Researcher: A surface crowded with lysine and arginine, broken by small nonpolar patches and exposed backbone, asks a binder to match charges and hydrogen bonds while displacing water. That is the problem posed by this site on large ribosomal subunit protein uL24 from Carboxydothermus hydrogenoformans.

The target sequence is: MPKLKVKKGDMVLVIAGKDKDKKGKIVQVLPKENRVVVEGVNIVKRHTRPNPKLPQGGIVEKEAPIHVSNVMVICPSCGKPTRVGKKFLADGKKIRVCKKCGESLDR

The starting minibinder, 75 residues long, is: MSEIERELRRLFRRAIREEGGLDMDENEQMNFLRDKFDENRAALGFEDDESYDPGSEDAMFIRRIREEVIAEFRQ

The predicted pose of the binder on its target:
Amino acid sequence: MPKLKVKKGDMVLVIAGKDKDKKGKIVQVLPKENRVVVEGVNIVKRHTRPNPKLPQGGIVEKEAPIHVSNVMVICPSCGKPTRVGKKFLADGKKIRVCKKCGESLDR
Amino acid sequence: MSEIERELRRLFRRAIREEGGLDMDENEQMNFLRDKFDENRAALGFEDDESYDPGSEDAMFIRRIREEVIAEFRQ
């Protein structure tokens, strides 16, 4: 299983599917499935059983996962969609960097 | 077109037409076809993890083929 290069909180651009060109924040990473859940992206209707938060139950809209290869991280420094690079700090710590501007993606 | 591209198109067309893809929306079809690729990566010669990087040549190639096949069925 490949190690995902994205994290919860990353802003991403959707580059495929019906939500192409939408931007949103990753709210969940599903590494076993190679998927992410992006706020406002891939909204589907779900039948929800009654529970304390929704006593009557019903149909709710919720973001469904999309494959990680369908999003690109938006660099907070330069604002461009980018591939994620790696750099090793002096102490051996690995950080993610923007391949376009070189700034850290780990803020 | 290359033999690999021909095999991918055949795999994806079968998945849409014969394996339930006609009942899916476009995002579901994109995910479904990606899973079909992942299940066949070794047989298709894609043994490394490059295709999981959305900006890699492999990922762009596979995304293009998925989009083109889906478009054939969605008009």

Modeller: Structures and outcomes here are computed, not measured, with each change in binding reflecting how a prediction rates that variant's interface. Every trial is compared with the baseline, the best design so far.

Researcher: What does D53->L do, in the binder's loop between helices 2 and 3?

Modeller: It ranks far lower. D53 forms a salt bridge with target R83, and with leucine the binder cannot be placed reliably on the target. Losing the charge pair is a plausible cause, though there are no new contacts to inspect.

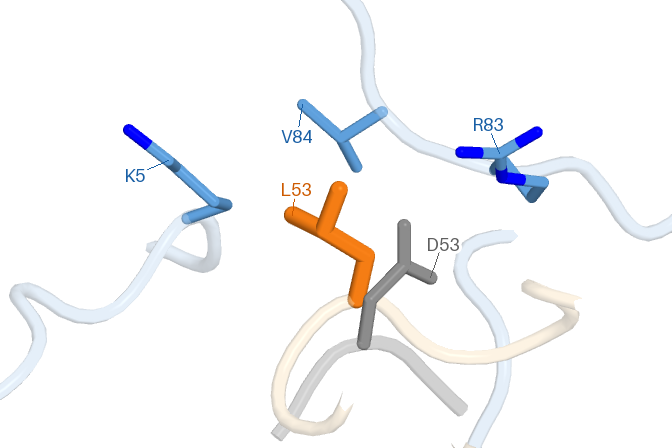
D53->L near target K5, R83 and V84, with the old side chain gray, the new one orange and target residues blue. Each close-up shows one of several predicted models, with close polar atoms joined by dashes; the text follows the consensus of the predictions, so the two can differ.

Researcher: And R41->F, in binder helix 2?

Modeller: That is predicted to be harmful. Neither side chain keeps in contact with the target. Elsewhere, binder R34 loses a hydrogen bond to target S69 and binder Y52 gains one to target N34, which does not clearly explain the decline.

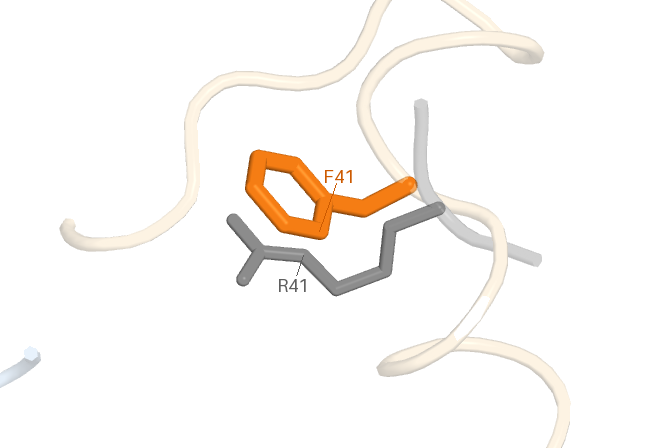
R41->F, with no target residue close enough to draw.

Researcher: How does R63->L fare, in helix 3?

Modeller: It ranks higher and becomes the baseline. Arginine lies against target I15 and A16 and hydrogen bonds to the backbone of S69. Leucine gives up that bond but still covers the nonpolar pair, which probably suits an uncharged side chain better. Binder N31 also gains contact with target I66 and a hydrogen bond to N70, although binder D25 loses its salt bridge to target K18.

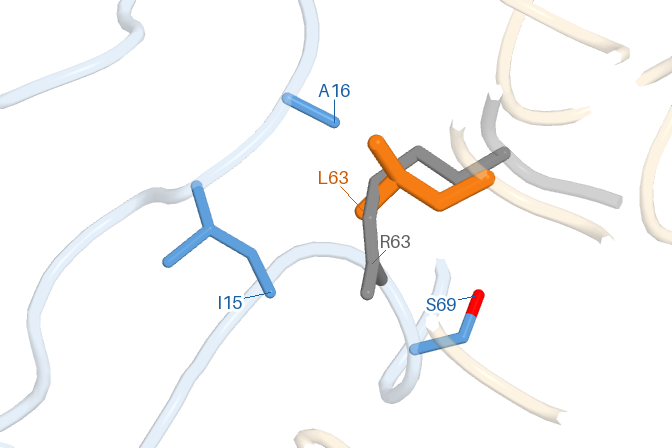
R63->L beside target I15, A16 and S69.

Researcher: What about D38->G, in helix 2?

Modeller: It is predicted to be very harmful. In the baseline D38 hydrogen bonds to target H67, while the glycine variant has no dependable bound arrangement. Glycine removes that side chain and tends to loosen helices, and either effect could be responsible.

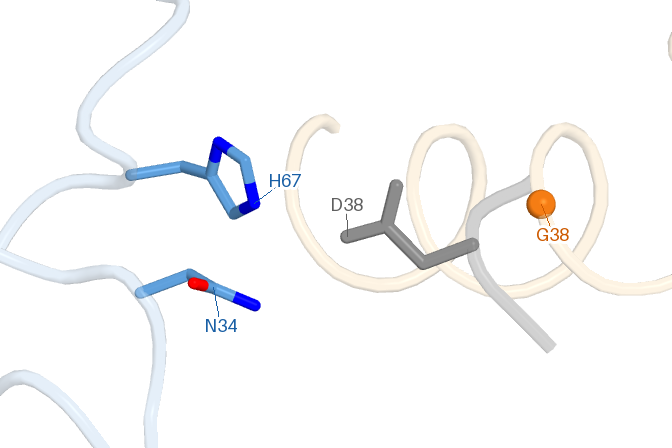
D38->G near target N34 and H67, with the variant laid onto the earlier design's pose.

Researcher: In the same helix, what comes of R34->Y?

Modeller: The variant ranks lower. Tyrosine rests against target H67 and S69 as arginine does, but the hydrogen bond from binder D38 to H67 disappears. The rigid, bulky ring may fit poorly here.

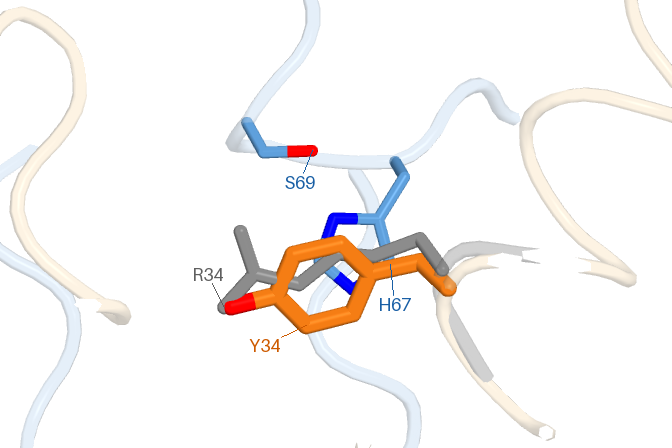
R34->Y beside target H67 and S69.

Researcher: Suppose M30->Q in helix 2 comes together with D49->E in the loop.

Modeller: The pair ranks higher, and both replacements join L63 in the baseline. Glutamine touches target A16 as methionine does, and the longer acid at 49 keeps the contact with target P2. Binder D25 regains its salt bridge to target K18 and binder Y52 reaches target M1, while binder R66 loses a hydrogen bond to target S69. Neither replacement can be credited alone.

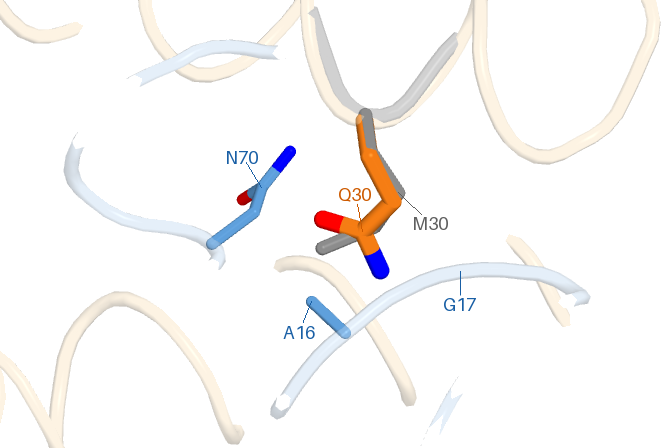
M30->Q near target A16, G17 and N70.

Researcher: What happens with Y52->N, in the loop?

Modeller: It ranks about the same, so the baseline keeps tyrosine. The ring lies against target M1 and P2, whereas asparagine makes no lasting contact, and binder E49 also leaves P2. These contacts at the tip of the target chain seem to contribute little.

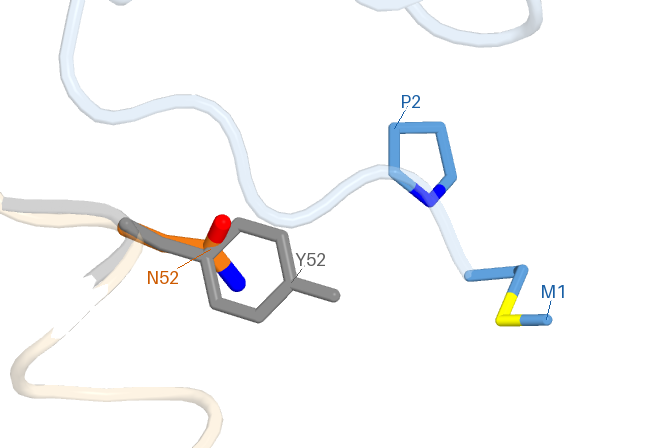
Y52->N near target M1 and P2.

Researcher: And L33->A, in helix 2?

Modeller: It is predicted to be harmless, with no gain, and is not kept. Neither residue engages the target steadily. Other contacts rearrange, with binder Q30 moving from target A16 to G17, for example, but to no net effect.

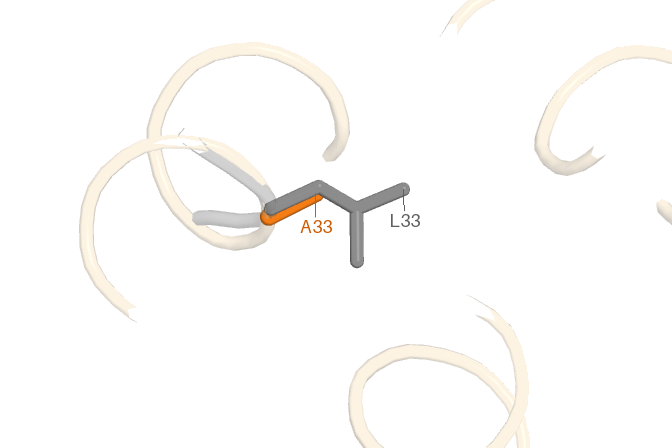
L33->A, with no target residue near enough to show.

Researcher: What does E18->D do, in helix 1?

Modeller: The ranking is essentially unchanged, and E18 stays. The replacement shortens the side chain and preserves its charge, at a position where neither acid has a stable partner on the target.

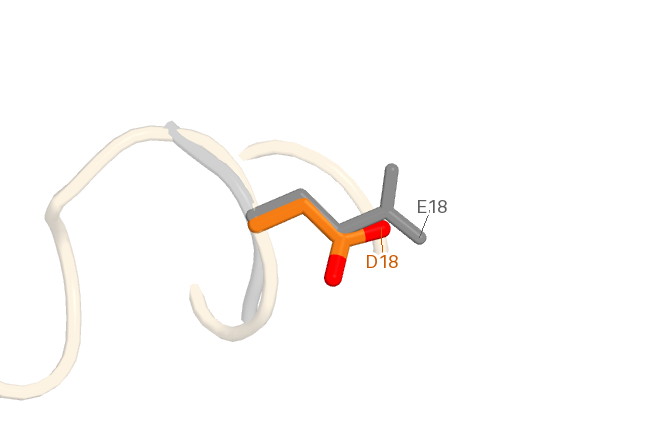
E18->D, with no target residue within drawing range.

Researcher: How about L63->A, in helix 3?

Modeller: That ranks far lower. Leucine covers target I15 and A16, and alanine no longer holds on to either. Hydrogen bonds from binder N31 to target N70 and from binder D38 to target H67 also go. Being nonpolar is apparently not enough, since the side chain also has to reach the patch.

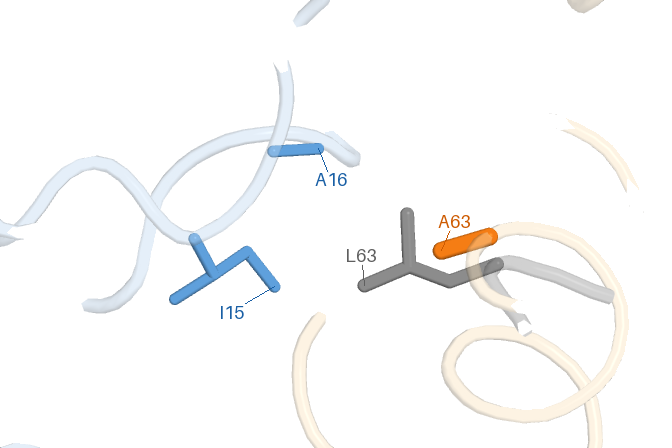
L63->A beside target I15 and A16.

Researcher: And R34->V, in helix 2?

Modeller: It is predicted to be helpful, and V34 enters the baseline. Valine sits against the same target residues as arginine, H67 and S69, so the contacts alone do not explain the gain. Given the tyrosine result, a compact side chain may fit better, and removing a positive charge near a basic target may also help.

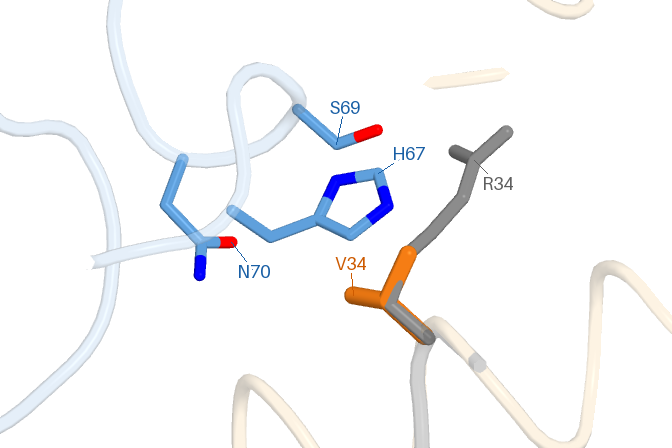
R34->V near target H67, S69 and N70.

Researcher: What if E49->D and L63->R restore the starting residues at those positions?

Modeller: Together they rank far lower. E49 only grazes target P2 and K5, and aspartate has no steady contact. Arginine still meets target I15 and A16 and recovers its bond to the S69 backbone, but binder N31 loses target I66 and N70. This mirrors the R63->L trial and points toward position 63, though this trial cannot separate the two replacements.

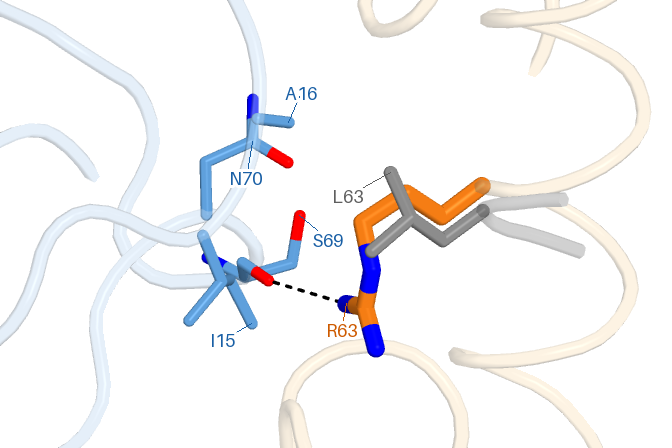
L63->R near target I15, A16, S69 and N70.

Researcher: What is the result of N31->D, in helix 2?

Modeller: The prediction is that it is very harmful. Asparagine hydrogen bonds to the backbone of target P65 and H67, bonds to N70 and lies against I66. Aspartate trades all that for a salt bridge with target R35. It is similar in size but lacks the amide's ability to donate hydrogen bonds, which this spot probably needs.

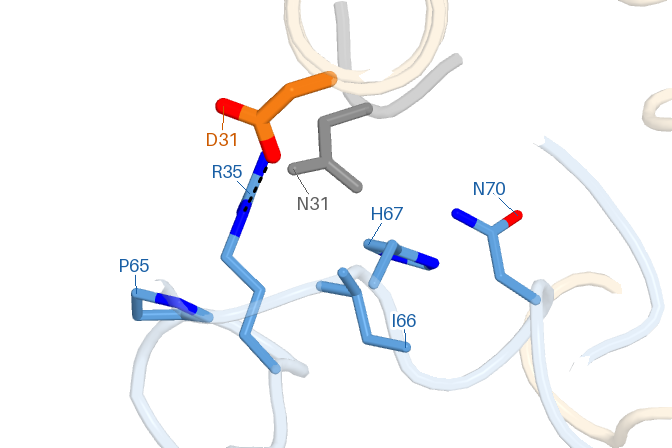
N31->D among target R35, P65, I66, H67 and N70.

Researcher: And Q30->V with N31->K, side by side in that helix?

Modeller: This variant ranks far lower. Valine loses glutamine's contact with target A16 and only brushes G17 and N70. Lysine gives up the asparagine's hydrogen bonds and lies against target R35, bringing two positive charges together. That looks unfavorable, but valine, a poor helix former, may share the blame.

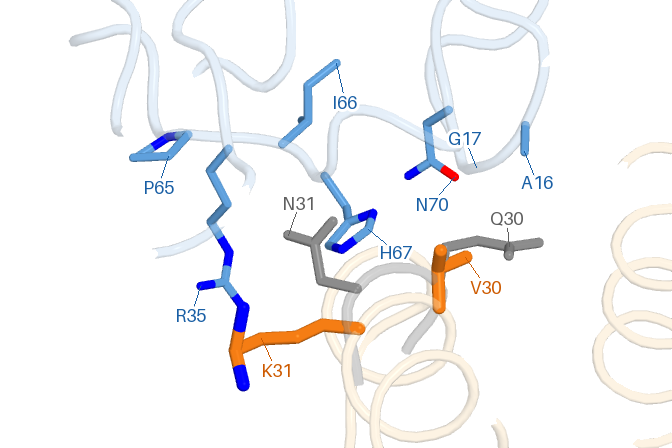
N31->K and Q30->V with target residues including A16, R35, H67 and N70.

Researcher: How does V34->N compare with the baseline?

Modeller: It ranks about level, so valine stays. Asparagine keeps the contact with target H67 and swaps the one with S69 for a hydrogen bond to N70, while binder N31 loses its own bond to N70. Compactness seems to matter more than polarity at position 34.

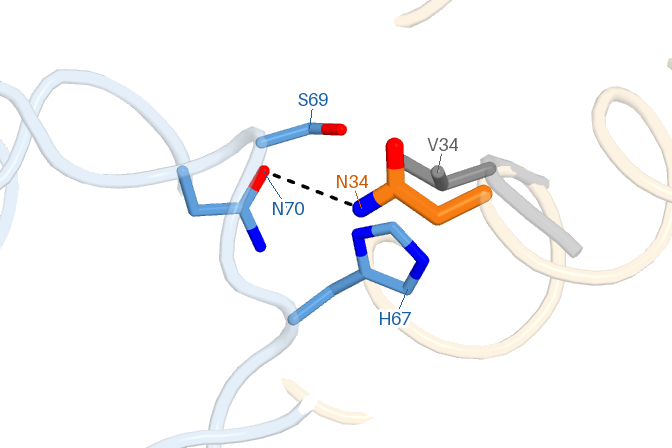
V34->N beside target H67, S69 and N70.

Researcher: What about D53->H, in the loop?

Modeller: It is predicted to be strongly harmful. Aspartate lies against target R83 and pairs with its charge, whereas histidine touches target K5 instead. Binder N31 also loses target I66 and N70. Since leucine fares badly here too, the negative charge is probably what counts.

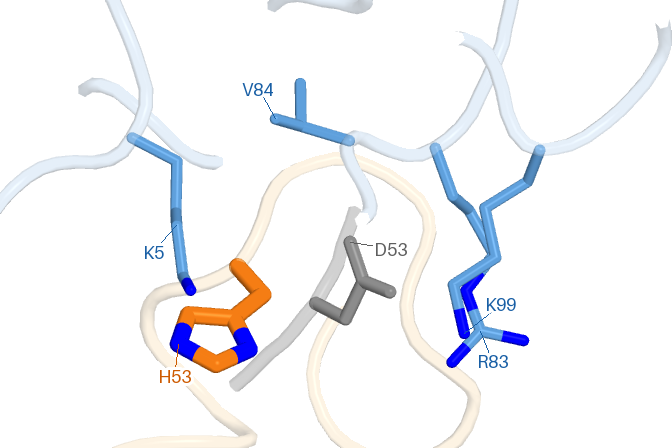
D53->H near target K5, R83, V84 and K99.

Researcher: And G55->M, in the same loop?

Modeller: It ranks far lower. Glycine only skims target M72 and R83, while methionine presses against both and its backbone hydrogen bonds to R83. But the binder shifts on the target, with Q30 losing target A16 and N31 losing target I66 and N70. Added bulk in the loop seems to come at the expense of helix 2's fit.

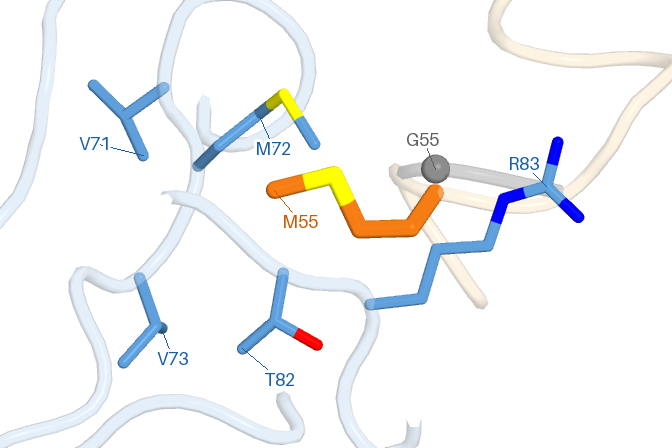
G55->M near target V71, M72 and R83, with the old binder laid onto the new pose.

Researcher: Which design is best overall?

Modeller: The one carrying M30->Q, R34->V, D49->E and R63->L. It ranks far higher than the start, and its interface is predicted with confidence.

Its sequence is: MSEIERELRRLFRRAIREEGGLDMDENEQQNFLVDKFDENRAALGFEDEESYDPGSEDAMFILRIREEVIAEFRQ

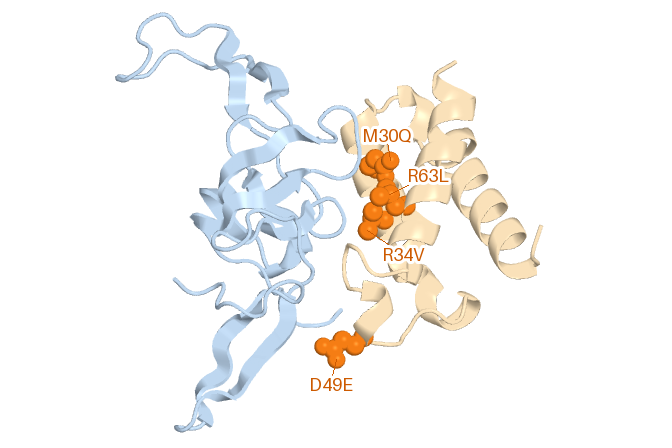
The final complex, with the target pale blue, the binder pale orange and side chains that differ from the start as orange spheres.

Researcher: So what does this target want from a binder?

Modeller: The predictions favor asparagine at binder position 31, hydrogen bonding to target N70 and the backbone of P65 and H67. They favor a nonpolar side chain at 63 long enough to cover target I15 and A16, aspartate at 53 facing target R83, and a compact, uncharged residue at 34 against target H67. Aspartate at 38, arginine at 41 and glycine at 55 each outrank the one alternative tried.

Around these, the modelled interface pairs binder D25, D35 and E67 with target K18, R35 and K20 respectively, and binder N27 hydrogen bonds to target K18, D19 and N42, though no trial tests those positions. Binder positions 18, 33 and 52 tolerate the replacements tried.

The predictions disfavor a charge at 31, arginine or tyrosine at 34, arginine or alanine at 63, loss of the acid at 53 and bulk at 55. A new salt bridge or extra packing is a poor trade in these models when it breaks up the contacts around binder N31.